# Designing a nanobody against an archaeal topoisomerase

Target, an archaeal topoisomerase (possibly a single domain): MFEDWDEWIRSLKKDSKEKLILVEGKKDKKALTMLGIRPEAIITLKGKAMFKIVEEIVDYGKECIILFDLDKKGKELYAEISKLLRRFGIKVDNRYRNFLFKTKLRQIEGILHYLKTIEA

Starting nanobody binder, numbered sequentially like the target: EVQLVESGGGLVQPGGSLRLSCAASGFTISGYAMAWFRQAPGKEREFVAESSKHLPPLYGASVVGRFTMSRDDSKNTVYLQMNSLRAEDTAVYYCAAASYSSDDPGYSYWGQGTLVTVSS

Predicted structure:
């Protein structure tokens, strides 16, 4: 369990060297990239057929971190994708998502703005 | 001219069954992943199922165990068998196709949809 945002970000940067990060769209990817996460570790969902998403993850053969929005739709999508990846033997690291539920952040694309507001 | 034409929708009681069909013309489905989506009024489009040569059949979490997708390449047609229908399954159901060989990672062709209403 992460104690604060500094640990969360530092660990995510480190884990991005070994784990893939799945996000909903390009705005989410941009936000994480601006936090310093390697863009080549980030896979987007939007606009792709399901078989292409699975192939991108399975071909890499790595554990996956899923960072979808925390609203009803994002929870449903998370459940669907987690179940799918488990069927193909891909482990899902839930630690990063679980931390977000303890915060007021609900949309990944807004993470930079959110962090600035709690710093002030 | 490329077309996907869905059929088999209608009114059914909860617990009932329906079988949807999607006939393709203007292309052969053997070169494509074929998928079903649905959209209820006022909601975003939801993934239901996908059949491709690369993976086992994929199902959305809300329908797994109740819906079965199949394809018949000789008839250029895909099917969705829907069992144990619930009110939340009420939606317009769309057939979609994504090319294995296209640079576009998304679904290139969509049908006009067939309405399924589950009501007592």
């Amino acid at each position: 369990m992460f104690e604060d945002w500094d640990e969360w970000i530092r660990s995510l940067k480190k884990d991005s060297k070994e784990k893939l990060i799945l996000v909903e769209g390009k705005k989410d990817k941009k936000a994480l990239t601006m936090l310093g996460i390697r863009p080549e570790a980030i896979i987007t969902l939007k606009g792709k057929a399901m078989f292409k998403i699975v192939e991108e993850i399975v071909d890499y053969g790595k554990e996956c971190i899923i960072l979808f929005d925390l609203d009803k739709k994002g929870k449903e999508l998370y459940a669907e994708i987690s179940k799918l990846l488990r069927r193909f033997g891909i482990k899902v690291d839930n630690r990063y998502r679980n931390f977000l539920f303890k915060t007021k952040l609900r949309q990944i694309e807004g993470i930079l703005h959110y962090l600035k507001t709690i710093e002030a | 001219e490329v077309q996907l034409v869905e059929s088999g929708g209608g009114l059914v009681q909860p617990g009932g069954s329906l079988r949807l069909s999607c006939a393709a013309s203007g292309f052969t489905i053997s070169g494509y992943a074929m998928a079903w989506f649905r959209q209820a009024p006022g909601k975003e489009r939801e993934f239901v199922a996908e059949s491709s040569k690369h993976l086992p059949p994929l199902y959305g979490a809300s329908v797994v165990g109740r819906f079965t997708m199949s394809r018949d390449d000789s008839k250029n047609t895909v099917y969705l068998q829907m069992n144990s229908l619930r009110a939340e399954d009420t939606a317009v159901y769309y057939c979609a196709a994504a090319s294995y060989s296209s640079d576009d990672p998304g679904y290139s062709y969509w049908g006009q949809g067939t309405l399924v209403t589950v009501s007592s």

All structures and binding effects described here were computed, not measured.

## Trial 1: P56G/Y100L

Compared with the starting design, P56G/Y100L was predicted to bind far worse. The binder's P56, in CDR2, had rested against target F88, and its Y100, in CDR3, against target F51. The variant could not be placed reliably on the target. Glycine loosens a backbone that proline restrains, and leucine lacks tyrosine's aromatic ring, so either mutation could have been responsible.

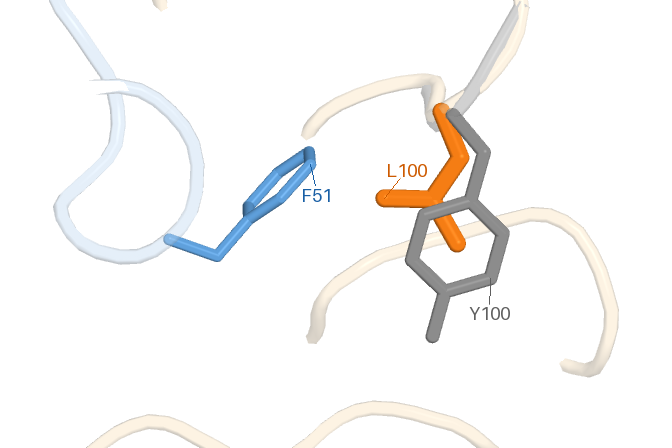
Y100L near target F51, with the variant laid onto the earlier pose (old side chain gray, new one orange, target residues blue). These views use one predicted model apiece and draw its polar contacts as dashes; a bond that most other predictions lack is treated as absent in the text.

## Trial 2: E50W/L58Y

With E50W/L58Y, predicted binding deteriorated sharply from that of the starting design. In the binder's CDR2, E50 had touched target M50 and F51 and hydrogen-bonded to the F51 backbone, while L58 lay against target M50, L84 and F88. No dependable binding mode emerged. Two bulky rings may have overfilled this hydrophobic patch, although their effects could not be separated.

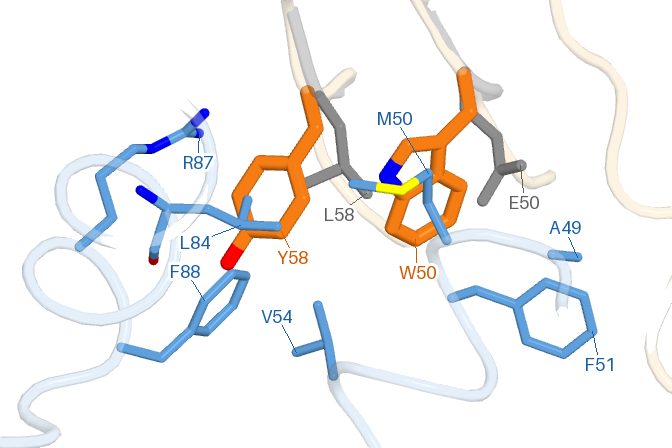
E50W/L58Y laid onto the earlier pose, near target residues including M50, F51, L84 and F88.

## Trial 3: P105E

P105E made the binder stickier toward the target in the model. Like the proline before it, the new CDR3 glutamate lay against target K48 and kept a backbone-to-backbone hydrogen bond with target A49. The gains came elsewhere: binder S52 met target F51, and the backbones of binder S99 and D104 formed hydrogen bonds to target K52.

Removing the proline may have let the loop settle, and a negative charge plausibly suited the nearby lysines, though no salt bridge appeared. P105E was carried forward.

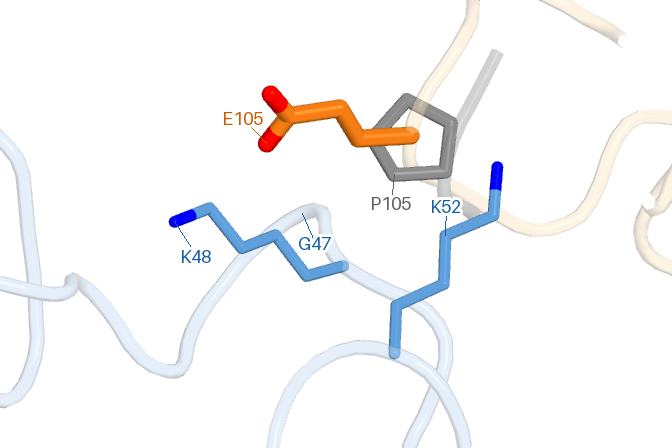
P105E beside target G47, K48 and K52.

## Trial 4: L58Q

Against the best design so far, L58Q came out far worse in predicted binding. The binder's leucine had occupied the hydrophobic patch around target M50 and F88, and with glutamine the model found no convincing complex. Glutamine is similar in size but polar, and burying an amide without hydrogen-bond partners is costly. This single mutation suggested that the position needed a nonpolar side chain.

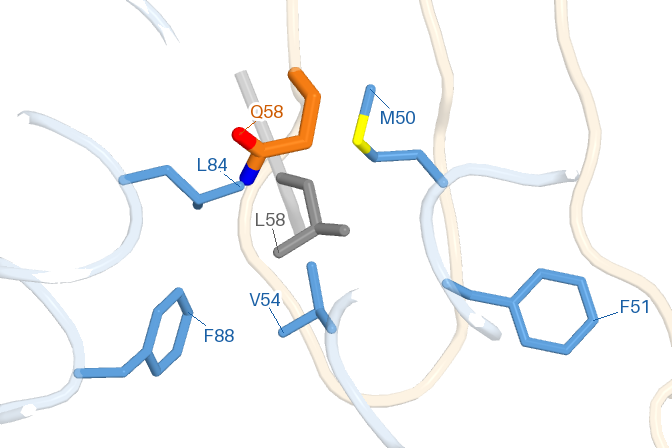
L58Q among target M50, F51, V54, L84 and F88.

## Trial 5: E105M

On introducing E105M, computed binding declined relative to the best design so far. The binder's methionine preserved the contact with target K48 and the backbone bond to target A49, and also reached target K52. That extra contact evidently did not compensate for losing glutamate, which supported the idea that this lysine-rich spot preferred a negative charge.

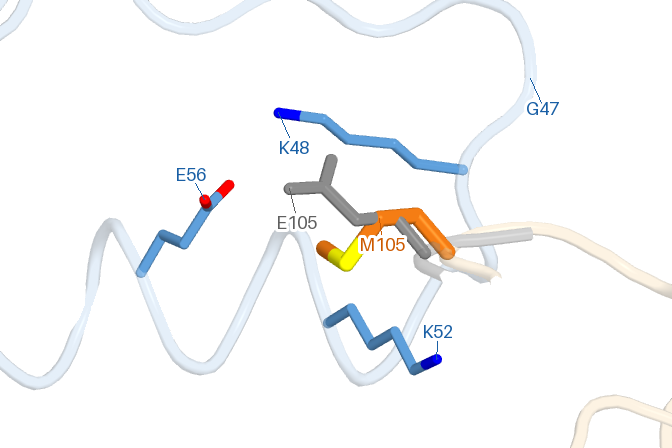
E105M with target G47, K48, K52 and E56.

## Trial 6: G106T

G106T left the binder much less sticky in the prediction. The CDR3 glycine had made a backbone-to-backbone hydrogen bond with target G47, whereas threonine only grazed target G47 and A49. Binder S99 and D104 also lost their bonds to target K52, and binder E105 came close to the like-charged target E56. A branched side chain probably prevented the close approach that glycine allowed and displaced the surrounding loop.

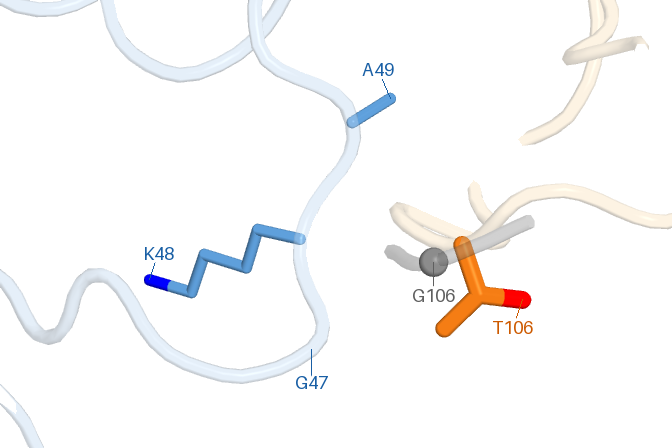
G106T beside target G47, K48 and A49.

## Trial 7: Y100R

Y100R scored far below the best design so far in predicted binding. The binder's arginine still touched target F51 and added a salt bridge to target E55, so the contacts alone did not explain the loss. An aromatic ring may have suited F51 better than a flexible, charged chain, and an exposed salt bridge often contributes little because water competes for both partners.

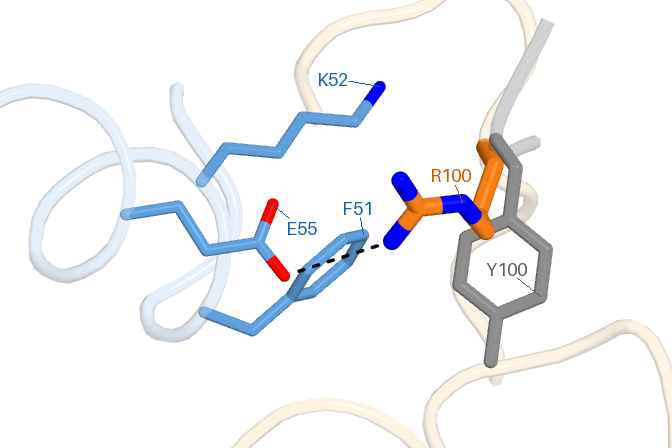
Y100R with target F51, K52 and E55.

## Trial 8: S52I/P57W

With S52I/P57W, expected binding fell steeply. In the best design so far, binder S52 had touched target F51, while binder P57 had no stable contact. The variant yielded no trustworthy pose. Isoleucine may have crowded F51, or replacing proline with tryptophan may have reshaped CDR2; the trial could not distinguish these explanations.

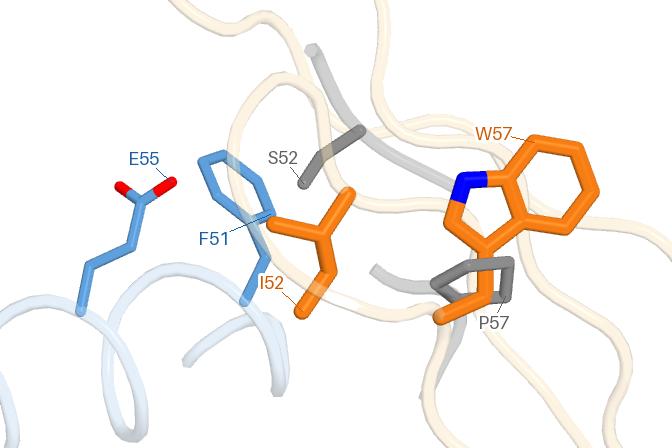
S52I/P57W with target F51 and E55.

## Trial 9: S102T/Y107I

S102T/Y107I rendered the binder far less sticky in the model, which could not settle on a complex. In the binder's CDR3, S102 had only brushed target K52, but Y107 had lain against target A49 and hydrogen-bonded to the backbone of target M50. Isoleucine offers neither a ring nor a hydroxyl, making Y107I the likelier cause, although it was not tested alone.

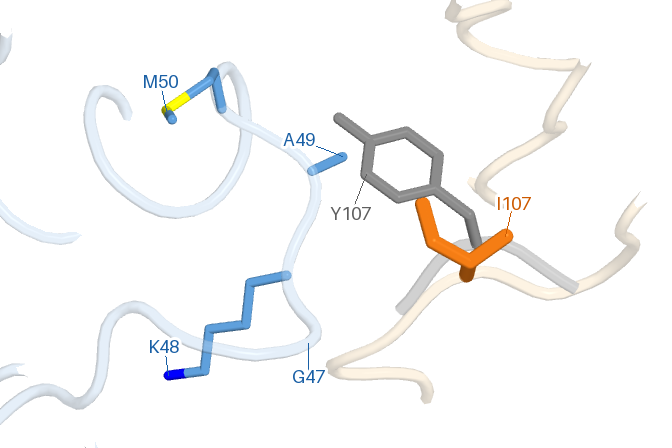
Y107I beside target G47, K48, A49 and M50.

## Trial 10: S52N

Relative to the best design so far, S52N was predicted to bind better. The binder's asparagine kept the contact that serine had made with target F51, and nearby binder H54 gained a hydrogen bond to target E55. The benefit may therefore have been indirect, with a compact polar side chain helping to position CDR2 along the target helix. S52N was retained alongside P105E.

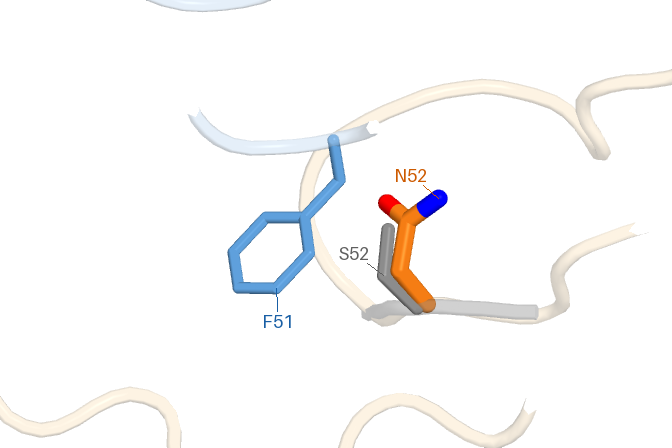
S52N next to target F51.

## Trial 11: L55V/D104N

With L55V/D104N, modelled binding deteriorated greatly. The binder's L55 had spanned target F51, V54, E55 and F88, but the shorter valine reached only F88. In CDR3, N104 lost the backbone hydrogen bond that D104 had made to target K52.

Binder P56 also left target F88, and binder L58 left target F51. New contacts from binder E50 to target M50 and from binder H54 to target F51 did not make up the difference. Both the shorter reach and the loss of an acid near K52 could have contributed.

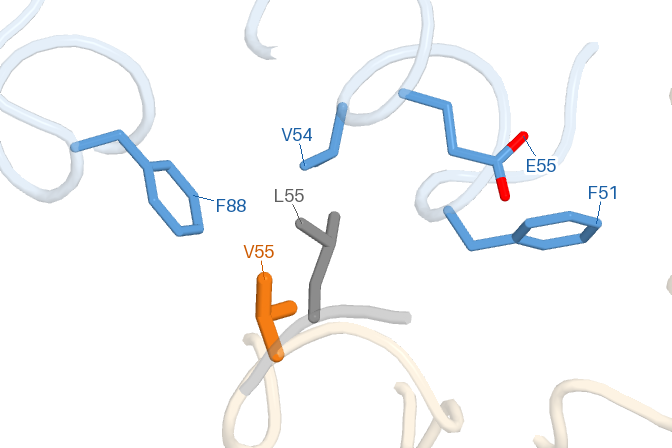
L55V with target F51, V54, E55 and F88.

## Trial 12: G106P

G106P was expected to make the binder much less sticky. The glycine had bonded to the backbone of target G47, and with proline no reliable complex was found. Proline has no backbone NH and permits only a narrow range of conformations. Together with G106T, this suggested that the binder needed glycine's small size and flexibility here.

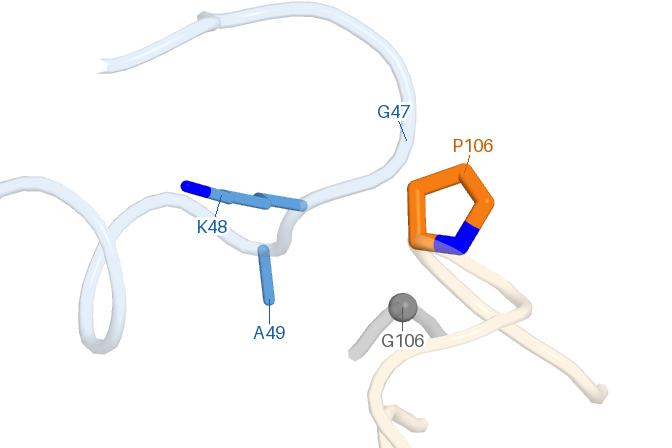
G106P beside target G47, K48 and A49.

## Trial 13: S101H/E105Y

Measured against the best design so far, the prediction for S101H/E105Y was far worse. Binder H101 lost the backbone hydrogen bond that serine had made to target K52. Binder Y105 kept the backbone bond to target A49 but leaned on target K52 instead of K48. Farther away, binder H54 lost its hydrogen bond to target E55, binder L55 lost contact with that residue, and binder A61 left target E80.

The result was consistent with a preference for glutamate at binder position 105, but the histidine might equally have disturbed the loop.

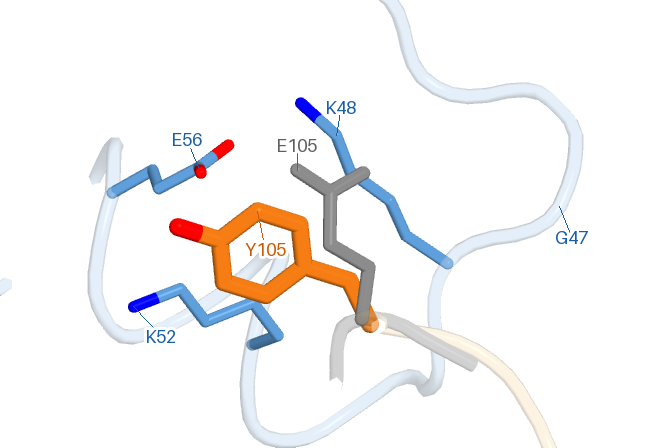
E105Y with target G47, K48, K52 and E56.

## Trial 14: E50D/Y59I

With E50D/Y59I, predicted binding improved over the best design so far. The binder's shorter D50 gave up the hydrogen bond to the backbone of target F51 and now only skimmed that residue. Binder Y59 had made glancing contact with target L84 and R87, whereas I59 formed a hydrogen bond to R87 through its backbone. Binder L58 gained contact with target V54, while binder L55 lost target F51.

The smaller side chains may have let CDR2 reseat against the helices, but neither mutation could be credited alone. Both were carried forward.

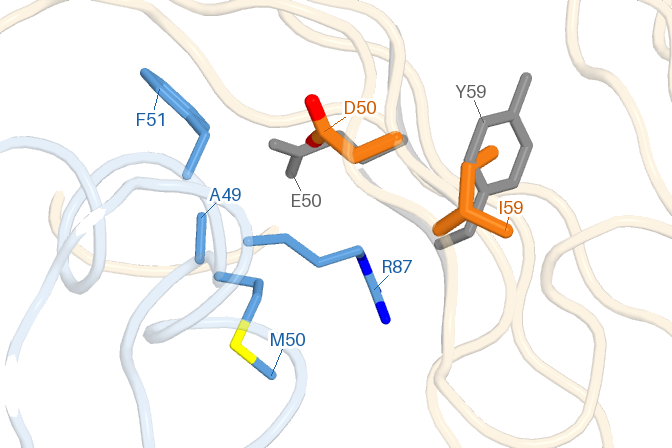
E50D/Y59I with target A49, M50, F51 and R87.

## Trial 15: L55A/L58I

L55A/L58I made the binder far less sticky in the calculation. Binder L55 had lain against target V54 and E55, and alanine held neither. Binder I58 kept the leucine's contacts with target M50, F51, V54 and F88 and added L84. Binder H54 lost its hold on target E55 and binder P56 left target F88, although binder D50 gained contact with target M50 and a bond to the F51 backbone.

Because position 58 stayed engaged, shortening L55 was the more plausible cause, as it may have been with L55V. Neither trial isolated that position.

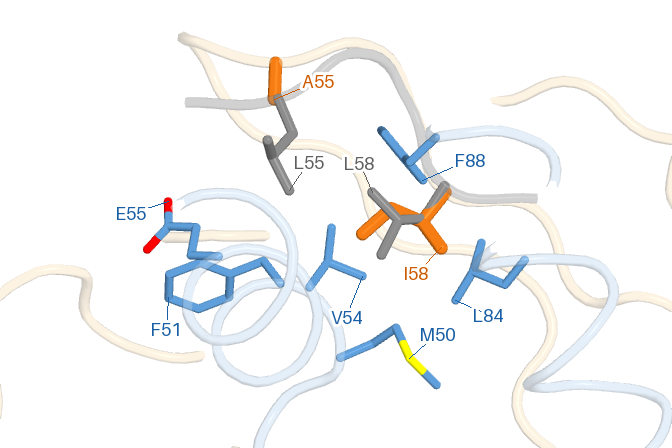
L55A/L58I among target M50, F51, V54, E55, L84 and F88.

## Trial 16: P57Y

Compared with the best design so far, P57Y was predicted to bind far worse. The binder's proline had only grazed target F88, and tyrosine made no lasting contact. Binder D50 moved against target F51, and a backbone bond to target K52 passed from binder S101 to S102. These small shifts did not explain so large a loss. Proline may have served mainly to hold CDR2 in shape, which would also fit the result of S52I/P57W.

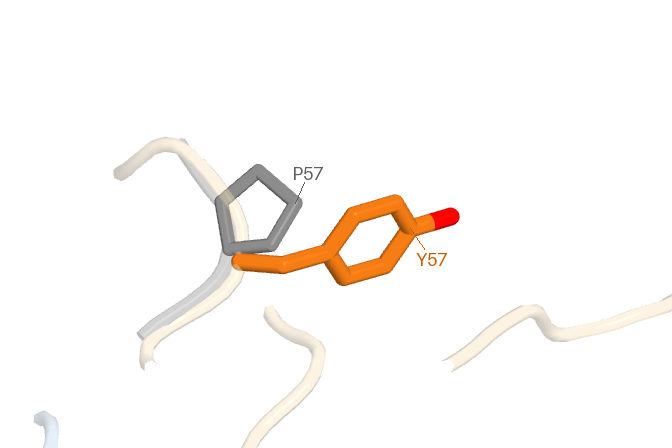
Close-up of P57Y, with no target residue near enough to be drawn.

## The final design

The best design overall came from trial 14 and carried E50D/S52N/Y59I/P105E. It was predicted to bind far better than the starting nanobody, with moderate confidence in the modelled interface.

Final sequence: EVQLVESGGGLVQPGGSLRLSCAASGFTISGYAMAWFRQAPGKEREFVADSNKHLPPLIGASVVGRFTMSRDDSKNTVYLQMNSLRAEDTAVYYCAAASYSSDDEGYSYWGQGTLVTVSS

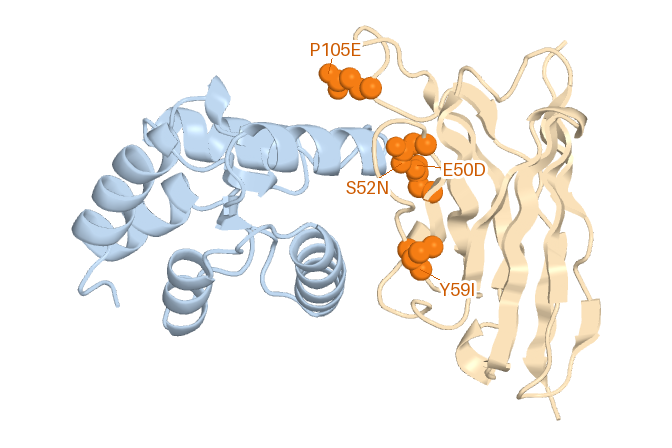
The final complex, with the target pale blue, the binder pale orange and the side chains that differ from the start shown as orange spheres.

## What this target wants from a binder

The predictions favored nonpolar and aromatic side chains against the helical patch of target M50, F51, V54 and F88. Binder L58 sat at its center, supported by F47 and P56, with A33 and Y100 against F51. At the edge, the favored arrangement had a full-length leucine at binder position 55, asparagine at 52, and H54 bonded to target E55. Proline was preferred at binder position 57, and D50 and I59 were favored as a pair, with the I59 backbone engaging target R87. In the framework, binder E44 formed a salt bridge with target K73.

Along the target's G47–A49 loop and K52, the predictions favored backbone hydrogen bonds from CDR3. These went with glutamate at binder position 105, glycine at 106 and tyrosine at 107, while S99, S101 and D104 engaged K52.

Single mutations argued against a polar residue at binder position 58, arginine at 100, methionine at 105, and replacing G106 or P57. Paired mutations cautioned, less conclusively, against shortening L55, removing Y107 or crowding positions 50 and 58 with large rings. An added contact or salt bridge did not by itself improve predicted binding.